# Designing a minibinder against a PqqD family peptide chaperone

The target is a PqqD family peptide chaperone of the HPr-rel-A system in Methylovulum, and the sequence used may be a single domain of it.

Target sequence: MLKNYTVDLPPNGWVWFRFWEDECVVFHELSGQIHLIAEMGAFLLKLISEQPYTRSQLLAHFVNSFELSIDFNLEEFLDKLIIEYQNLGLLTVTENS

The binder is a helical protein of 85 residues, at first without a reliably predicted position on the target.

Starting design: HNISEEDANKLIEQYFRLVKRAKKYIPEFIELFAELEKEGKMNPEQKKKFEEIKRLYKEGKTDPIALLKKAFQLYPSIIRSLAAQ

The two are predicted to dock like this:
């Protein structure tokens, strides 16, 4: 069974972003925490700030936007990044059955 | 939850980079708030918070990250007030 999920911003609107080039500053209102995020993490947040994306769509965008070596495990990297940001409250994941 | 020395060094590095970015972004917020005030888009409570942000910025004695948080707290407040109209 292929891993299916959709990634979006948290539904409560408590996360705010300011993007500069390849970085963003993220404010999580409920925790009061600020994060400085760069490169691939900032790219992920910029994508989902515009619309929700499925895992497959995110993978395609990363492949198109970064020159990744053939040895780089993008799927593992992306899955770990999404879990990390979900734990920080920066995004929401919906698993598709 | 124990933090490794490597993880602690990463947090310290991120803190200093955020300080540098906050010093850059705070003036951009102040310009944004000044335009919103000029357009009549702030209520009295929001104007008071904006005056506090300007005073703290001018004094130069407030932790840049703390000041950035105040700006990020004010901005959504204004947007939500406008959306409720």
């Amino acid at each position: 069974m292929l891993k299916n999920y959709t990634v979006d911003l948290p539904p409560n609107g408590w996360v705010w972003f300011r993007f500069w080039e390849d970085e963003c500053v993220v404010f999580h209102e409920l925790s009061g925490q600020i994060h400085l995020i760069a490169e691939m993490g900032a790219f992920l947040l910029k994508l989902i700030s515009e619309q929700p994306y499925t895992r497959s769509q995110l993978l395609a965008h990363f492949v198109n936007s970064f020159e990744l070596s053939i040895d780089f495990n993008l799927e593992e990297f992306l899955d770990k990044l999404i879990i990390e940001y979900q734990n920080l409250g920066l995004l929401t994941v919906t698993e598709n059955s | 939850h124990n933090i490794s020395e490597e993880d602690a060094n990463k947090l310290i590095e991120q803190y200093f980079r955020l300080v540098k970015r906050a010093k850059k972004y705070i003036p951009e917020f102040i310009e944004l708030f000044a335009e919103l005030e000029k357009e009549g888009k702030m209520n009295p409570e929001q104007k008071k918070k904006f005056e506090e942000i300007k005073r703290l910025y001018k004094e130069g004695k407030t932790d840049p990250i703390a000041l950035l948080k105040k700006a990020f707290q004010l901005y959504p407040s204004i947007i939500r007030s406008l959306a409720a109209q």

The site lies mostly on the target's strands, which present aromatic residues (Trp16, Phe17, Phe19, Trp20, Phe27), aliphatic ones (Val25, Ile34, Leu36), Gly32, and the charged Arg18 and Glu23. Loops add Trp14, Glu21 and Glu29.

All structures and binding effects here are computed, and none is measured. Each trial edits the binder and is compared with the reference, the best design up to that point.

## The binder's first and third helices

Trial 1. Binder Leu18, in helix 1, has no dependable contacts yet. What does a larger, aromatic side chain do in L18F?

Result: The variant ranks lower, and the start remains the reference. Neither can be placed reliably, so contacts cannot explain the drop.

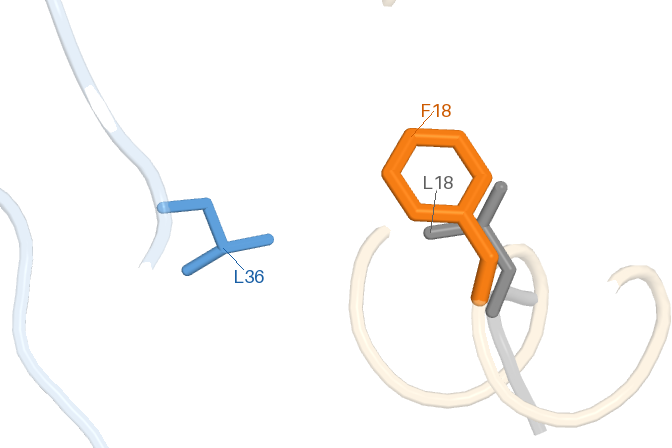
L18F near target Leu36, with the old binder overlaid on the new pose; close-ups show old side chains gray, new ones orange and target residues blue. Throughout, dashed lines are the polar contacts of just the one model drawn; a bond that most other predictions lack is treated as absent in the text.

Trial 2. Binder Ile65, in helix 3, also lacks a known partner. Does moving its branch point with I65L matter?

Result: The edit is predicted to be tolerated, ranking about level, and is not kept. The binder's position stays uncertain.

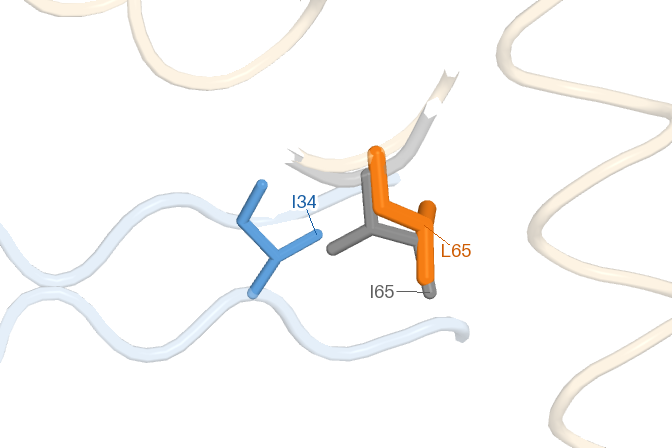
I65L near target Ile34.

Trial 3. What if helix 3 trades a ring for an amide and a charge for a hydrophobe, with F72Q and R80I? Neither old residue has established contacts.

Result: The pair is predicted to weaken binding and is dropped. Without a trustworthy pose, the cause is unclear.

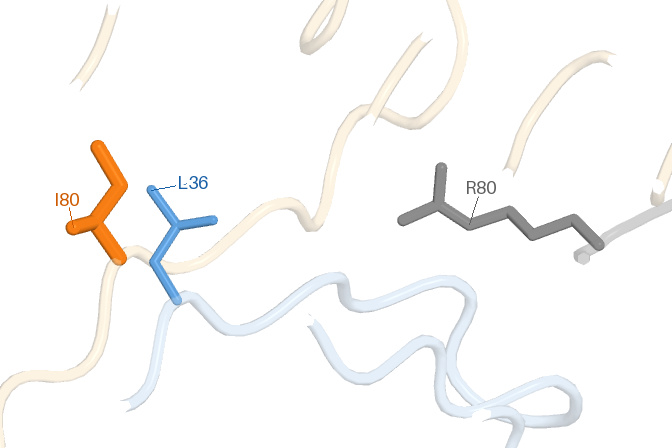
R80I near target Leu36, with the old binder overlaid on the new pose.

Trial 4. Binder Tyr25, in helix 1, has no assigned contacts either. What follows when Y25F removes its hydroxyl?

Result: The edit is predicted to be advantageous and gives the new reference. The binder now has a defined pose, with Phe25 against target Arg18, Trp20 and Val25. A plain ring probably suits this enclosed spot, where a hydroxyl would shed water and need a hydrogen-bond partner.

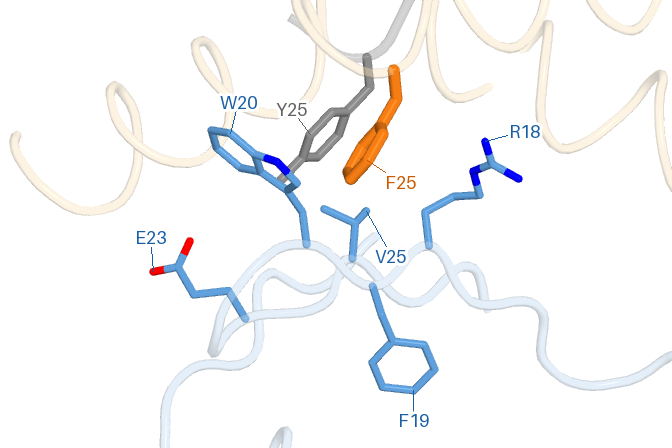
Y25F with target Arg18, Phe19, Trp20, Glu23 and Val25.

## The surface around target Trp16 and Arg18

Trial 5. Binder Phe72, in helix 3, rests on target Trp16, Arg18, Val25 and Phe27. How does leucine compare, in F72L?

Result: Binding is predicted to weaken sharply, so Phe72 stays. The variant cannot be placed with confidence. Leucine is hydrophobic too, but probably lacks the broad, flat face that spans this patch.

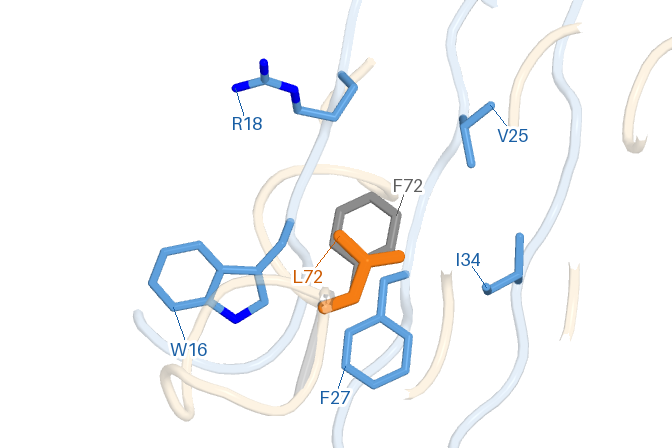
F72L, overlaid on the earlier pose, with target Trp16, Arg18, Val25 and Phe27.

Trial 6. Binder Leu32, in helix 1, makes no lasting contact, while Tyr75, in helix 3, leans on target Trp16. What happens when L32E and Y75Q make both more polar?

Result: This design ranks higher, and both edits enter the reference. Glu32 forms a salt bridge with target Arg18, and Gln75 only grazes target Trp16 and Arg18. The new charge pair plausibly outweighs the lost aromatic packing, although neither edit is tested alone.

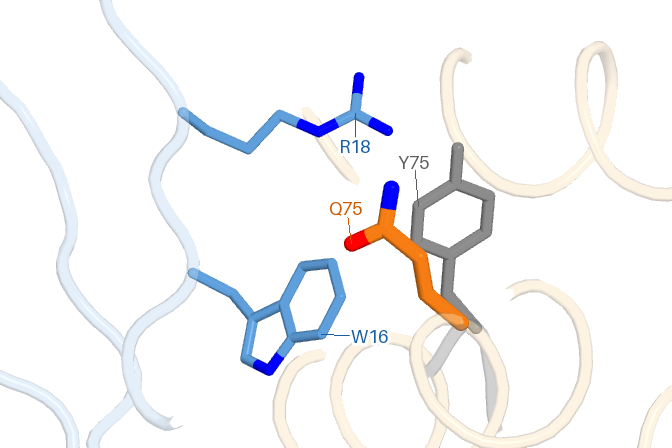
Y75Q with target Trp16 and Arg18.

## The flanks of the site

Trial 7. Binder Gln14, in helix 1, just brushes target Leu36. What does a tyrosine do here, in Q14Y?

Result: The variant ranks far lower and is discarded. Tyr14 does lie against target Leu36 and hydrogen-bonds to its backbone. However, binder Arg17 loses target Leu36, and binder Leu18 loses target Val25 and Ile34. The ring seems to win its contacts by displacing its neighbours.

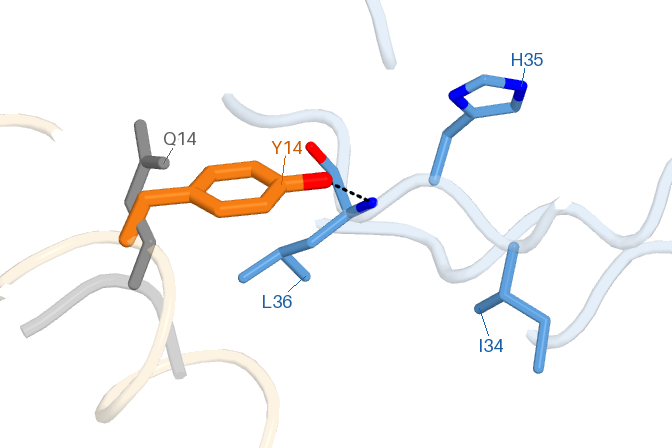
Q14Y with target Ile34, His35 and Leu36.

Trial 8. In helix 1, binder Lys20 has no stable partner, Glu28 forms a salt bridge with target Arg18, and Phe29 lies against that same arginine. How do K20E, E28Q and F29L fare together?

Result: They are expected to reduce affinity greatly and are not kept. No reliable pose remains. Taking both a negative charge and a ring away from target Arg18 is a likely cause, though the edits cannot be separated.

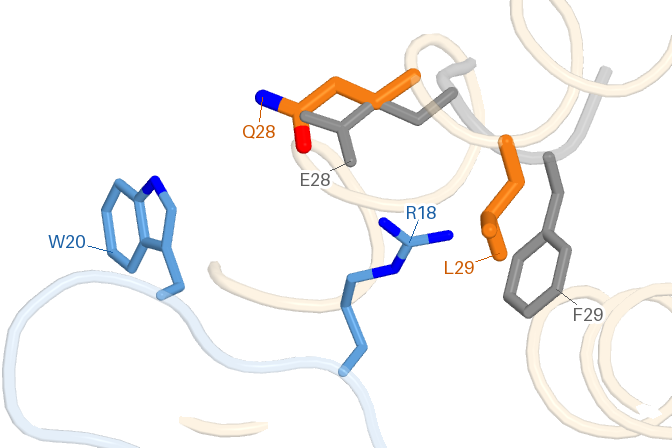
F29L and E28Q with target Arg18 and Trp20.

Trial 9. Binder Phe72 still covers target Trp16, Arg18, Val25 and Phe27. What about the longer, flexible methionine of F72M?

Result: The edit is predicted to be severely damaging, and the reference stands. Again the pose becomes uncertain. Together with leucine, this suggests that the patch needs a ring's shape as well as hydrophobicity.

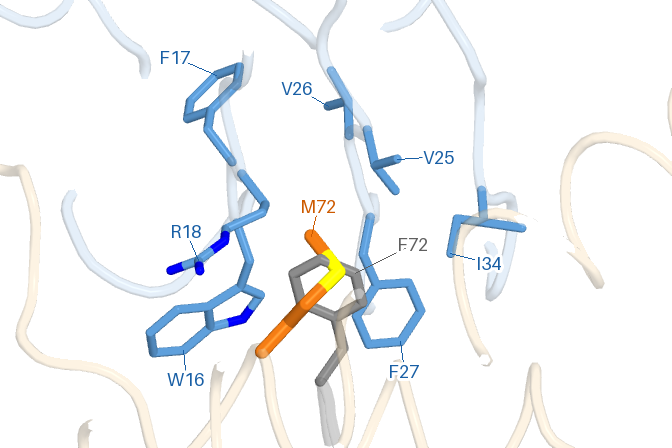
F72M with target Trp16, Arg18, Val25 and Phe27.

Trial 10. Binder Lys24, in helix 1, lies along target Trp20. In helix 3, Gln75 skims target Trp16 and Arg18, and Arg80 pairs with target Glu29. What do K24I, Q75K and R80H do?

Result: The combination ranks far lower and is set aside. Ile24 keeps the tryptophan contact, but Lys75 puts a positive charge beside target Arg18, and His80 offers target Glu29 a hydrogen bond in place of a salt bridge. Both electrostatic changes may contribute.

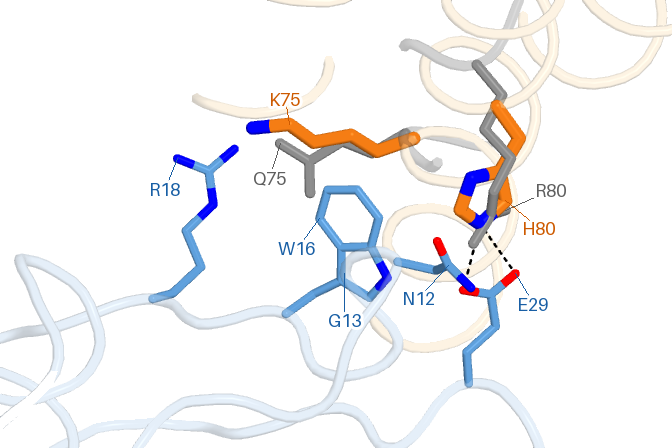
R80H and Q75K with target Trp16, Arg18 and Glu29.

## Target Trp20, Glu23 and Ile34

Trial 11. In helix 1, binder Arg17 and Arg21 both form salt bridges with target Glu23. Arg17 also touches target Leu36, Arg21 touches target Trp20 and Val25, and Phe25 sits among target Arg18, Trp20 and Val25. What comes of R17M, R21K and F25E?

Result: Predicted binding weakens drastically, and none is kept. The binder loses its defined position. Putting a carboxylate where a hydroxyl already seems unwelcome is a plausible cause, though both arginines change too.

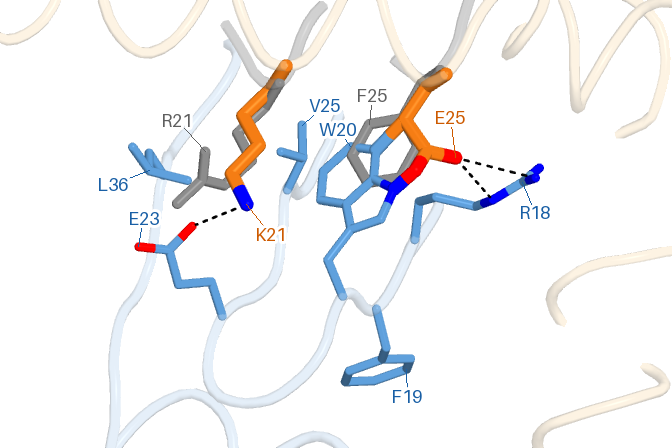
R21K and F25E with target Arg18, Trp20, Glu23 and Val25.

Trial 12. Binder Gln14 brushes target Leu36, and Lys24 contacts target Trp20. Lys69, in helix 3, lies on target Ile34 and hydrogen-bonds to the backbone of target Gly32. How do Q14N, K24M and K69E compare?

Result: A large drop in affinity is expected, so the reference is unchanged. Asn14 and Met24 keep the old contacts, but Glu69 only skims target Phe27, Gly32 and Ile34. Glutamate cannot donate lysine's hydrogen bond, which may explain much of the loss.

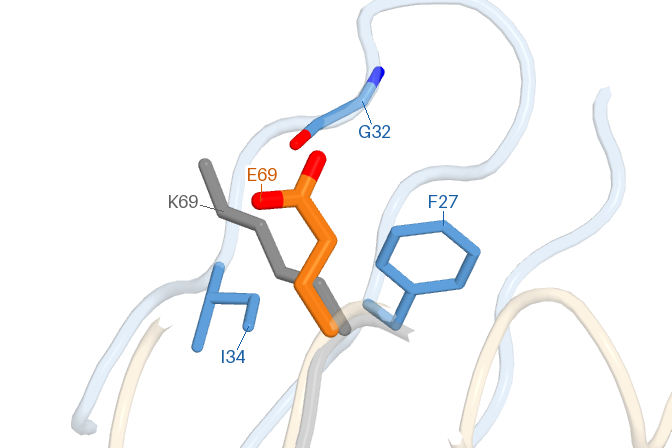
K69E with target Phe27, Gly32 and Ile34.

Trial 13. Binder Arg21 touches target Trp20, Val25 and Glu23, while binder Phe29 and Glu32 both engage target Arg18. What is the effect of R21N, F29I and E32K?

Result: The set is predicted to be strongly damaging and is dropped. No dependable pose emerges. Lys32 might repel target Arg18, and the smaller Asn21 and Ile29 might cover less surface.

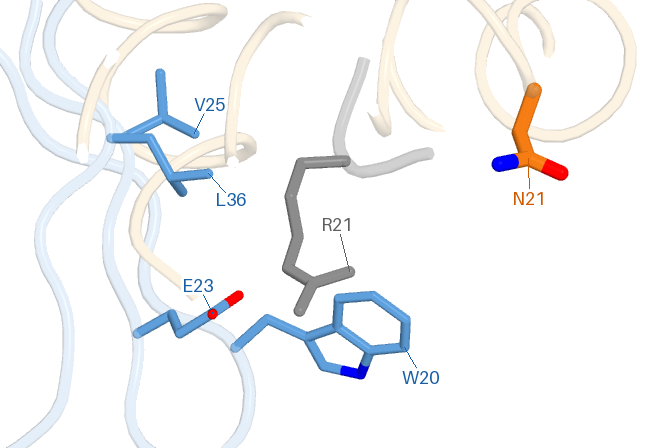
R21N, overlaid on the earlier pose, with target Trp20, Glu23 and Val25.

## Target Phe27, Glu29 and Gly32

Trial 14. Binder Lys24 meets target Trp20, and Pro76, in helix 3, nestles against target Trp16 and Glu29. What do K24R and P76E change?

Result: This variant ranks much lower and goes no further. Both new residues keep the old contacts, but Glu76 brings its negative charge close to target Glu29. That repulsion is the likeliest explanation.

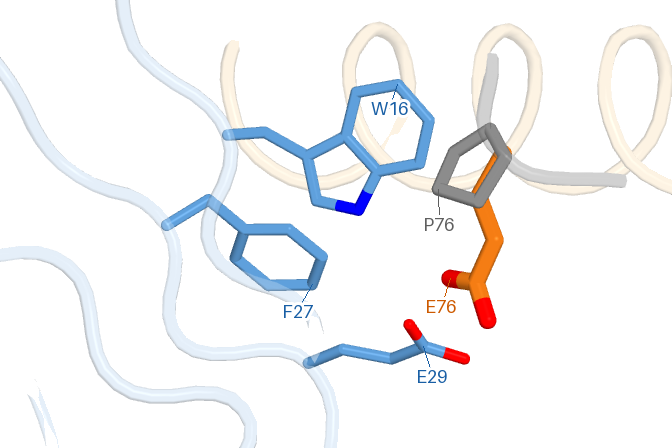
P76E with target Trp16, Phe27 and Glu29.

Trial 15. Binder Glu32 pairs with target Arg18, Gln73 rests on target Phe27, and Pro76 touches target Trp16 and Glu29. What if E32D shortens the acid while Q73F and P76Y add rings to helix 3?

Result: The edits are predicted to weaken binding greatly and are discarded. The pose is unresolved, so one can only suspect crowding by the rings or too short a reach for aspartate.

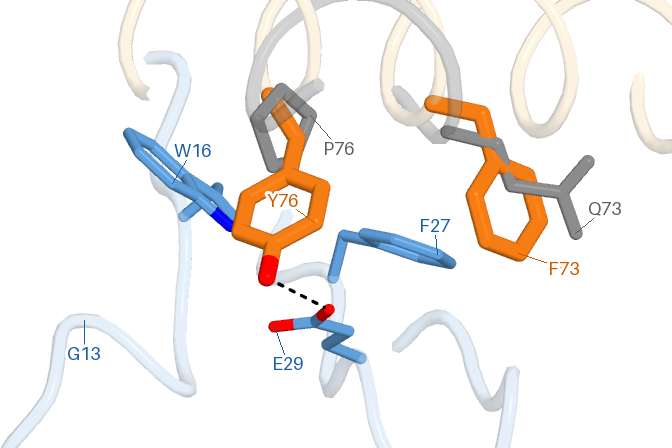
P76Y and Q73F with target Trp16, Phe27 and Glu29.

Trial 16. Binder Glu6, in helix 1, has no regular partner, Glu32 pairs with target Arg18, and Lys69 engages target Gly32 and Ile34. Where do E6N, E32L and K69A lead?

Result: Affinity is expected to fall steeply, and the reference holds. The variant has no settled position. Leucine cannot form the salt bridge, nor alanine the hydrogen bond, and losing both may be too much.

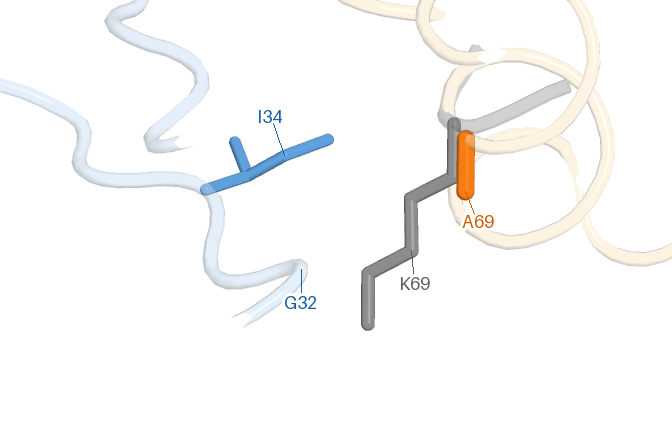
K69A, overlaid on the earlier pose, with target Gly32 and Ile34.

## The strand from target Trp16 to Trp20

Trial 17. Binder Arg21 lies across target Trp20 and Val25 and pairs with target Glu23, while Phe29 covers target Arg18. How do R21K and F29N fare?

Result: The pair ranks far lower and is not adopted. The pose cannot be trusted. Since lysine preserves the charge, suspicion falls on the lost ring, but R21K is never tested alone.

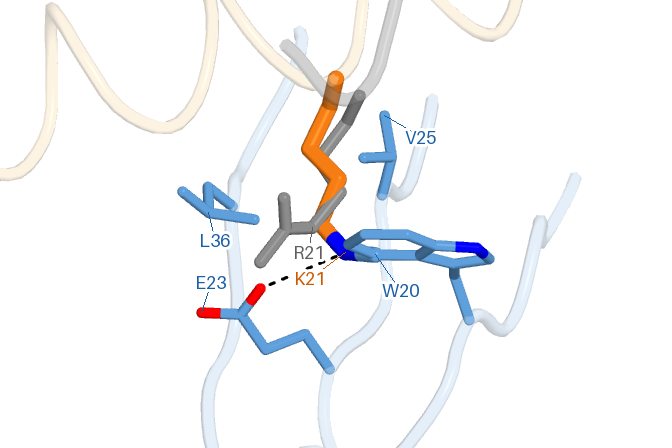
R21K with target Trp20, Glu23 and Val25.

Trial 18. Binder Lys24 touches target Trp20, Phe29 touches target Arg18, and Phe72 spans target Trp16, Arg18, Val25 and Phe27. What follows from K24H, F29M and F72S?

Result: Together they are predicted to be highly damaging and are left behind. The binder is no longer reliably placed. Given the single edits at position 72, the small, polar serine could account for this by itself.

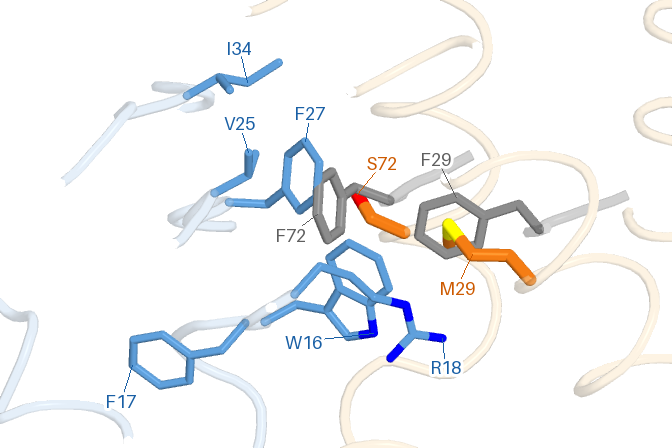
F72S and F29M with target Trp16, Arg18, Val25 and Phe27.

Trial 19. Binder Arg21 contacts target Trp20, Val25 and Glu23. In helix 3, Pro76 touches target Trp16 and Glu29, and Ile79 also touches target Trp16. What do R21L, P76A and I79M do?

Result: They are expected to enhance affinity, and all enter the reference. Leu21 gives up the salt bridge but stays on target Trp20 and Val25. Ala76 and Met79 both contact target Trp16, with Ala76 clear of target Glu29. Elsewhere, binder Arg17 now rests against target Glu23, Lys69 against target Phe27, and Gln75 against target Trp16. Leucine may suit its hydrophobic neighbours, and alanine may let the helix settle closer, but no single edit can be credited.

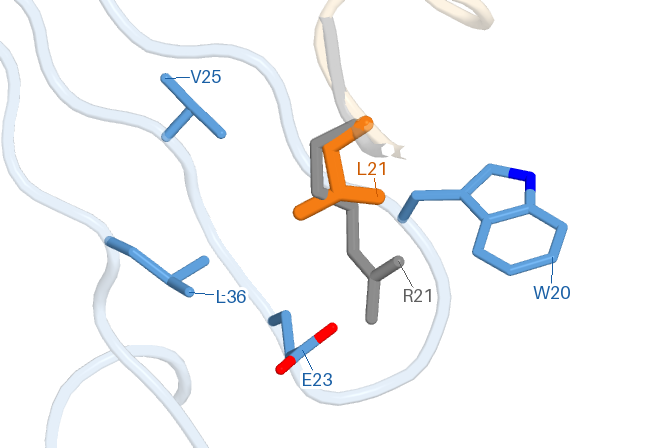
R21L with target Trp20, Glu23, Val25 and Leu36.

## The complete interface

The best design carries R21L, Y25F, L32E, Y75Q, P76A and I79M. It ranks far higher than the start, and its interface is confidently predicted.

Final design: HNISEEDANKLIEQYFRLVKLAKKFIPEFIEEFAELEKEGKMNPEQKKKFEEIKRLYKEGKTDPIALLKKAFQLQASIMRSLAAQ

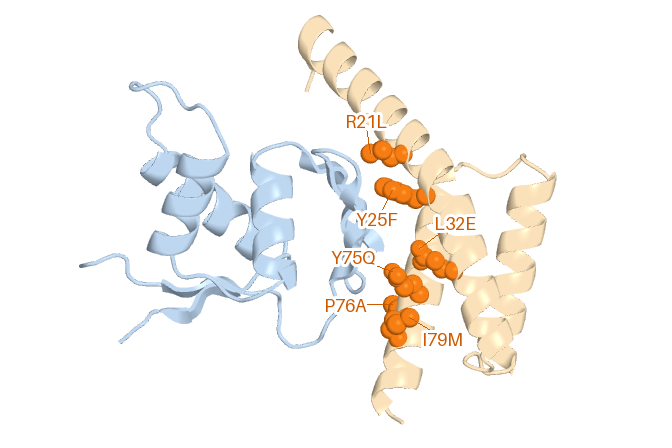
The final complex, with the target pale blue, the binder pale orange and side chains that differ from the start as orange spheres.

## What this target wants from a binder

The predictions favor a hydrophobic centre built on binder Phe25 and Phe72, both reaching target Arg18 and Val25. Single edits support these choices most directly: phenylalanine ranks above tyrosine at 25, and far above leucine or methionine at 72.

The other preferences rest on modelled contacts and combined edits, so they are less certain. Target Arg18 is met by binder Glu28, Glu32 and the ring of Phe29. Binder Leu21 and Lys24 cover target Trp20, while Leu18 and Leu68 cover target Ile34. Along helix 3, binder Gln73 meets target Phe27, and Gln75, a small Ala76 and Met79 line target Trp16.

At the rim, the predictions favor long, positive binder side chains: Arg17 for target Glu23, Arg80 for target Glu29, and Lys69 as a donor to the backbone of target Gly32.

They disfavor a bulky tyrosine at binder position 14 and, more tentatively, lysine at 32 or 75 near target Arg18, glutamate at 25, 69 or 76, and loss of the ring at 29. A new contact appears worthwhile only when the surrounding packing survives it.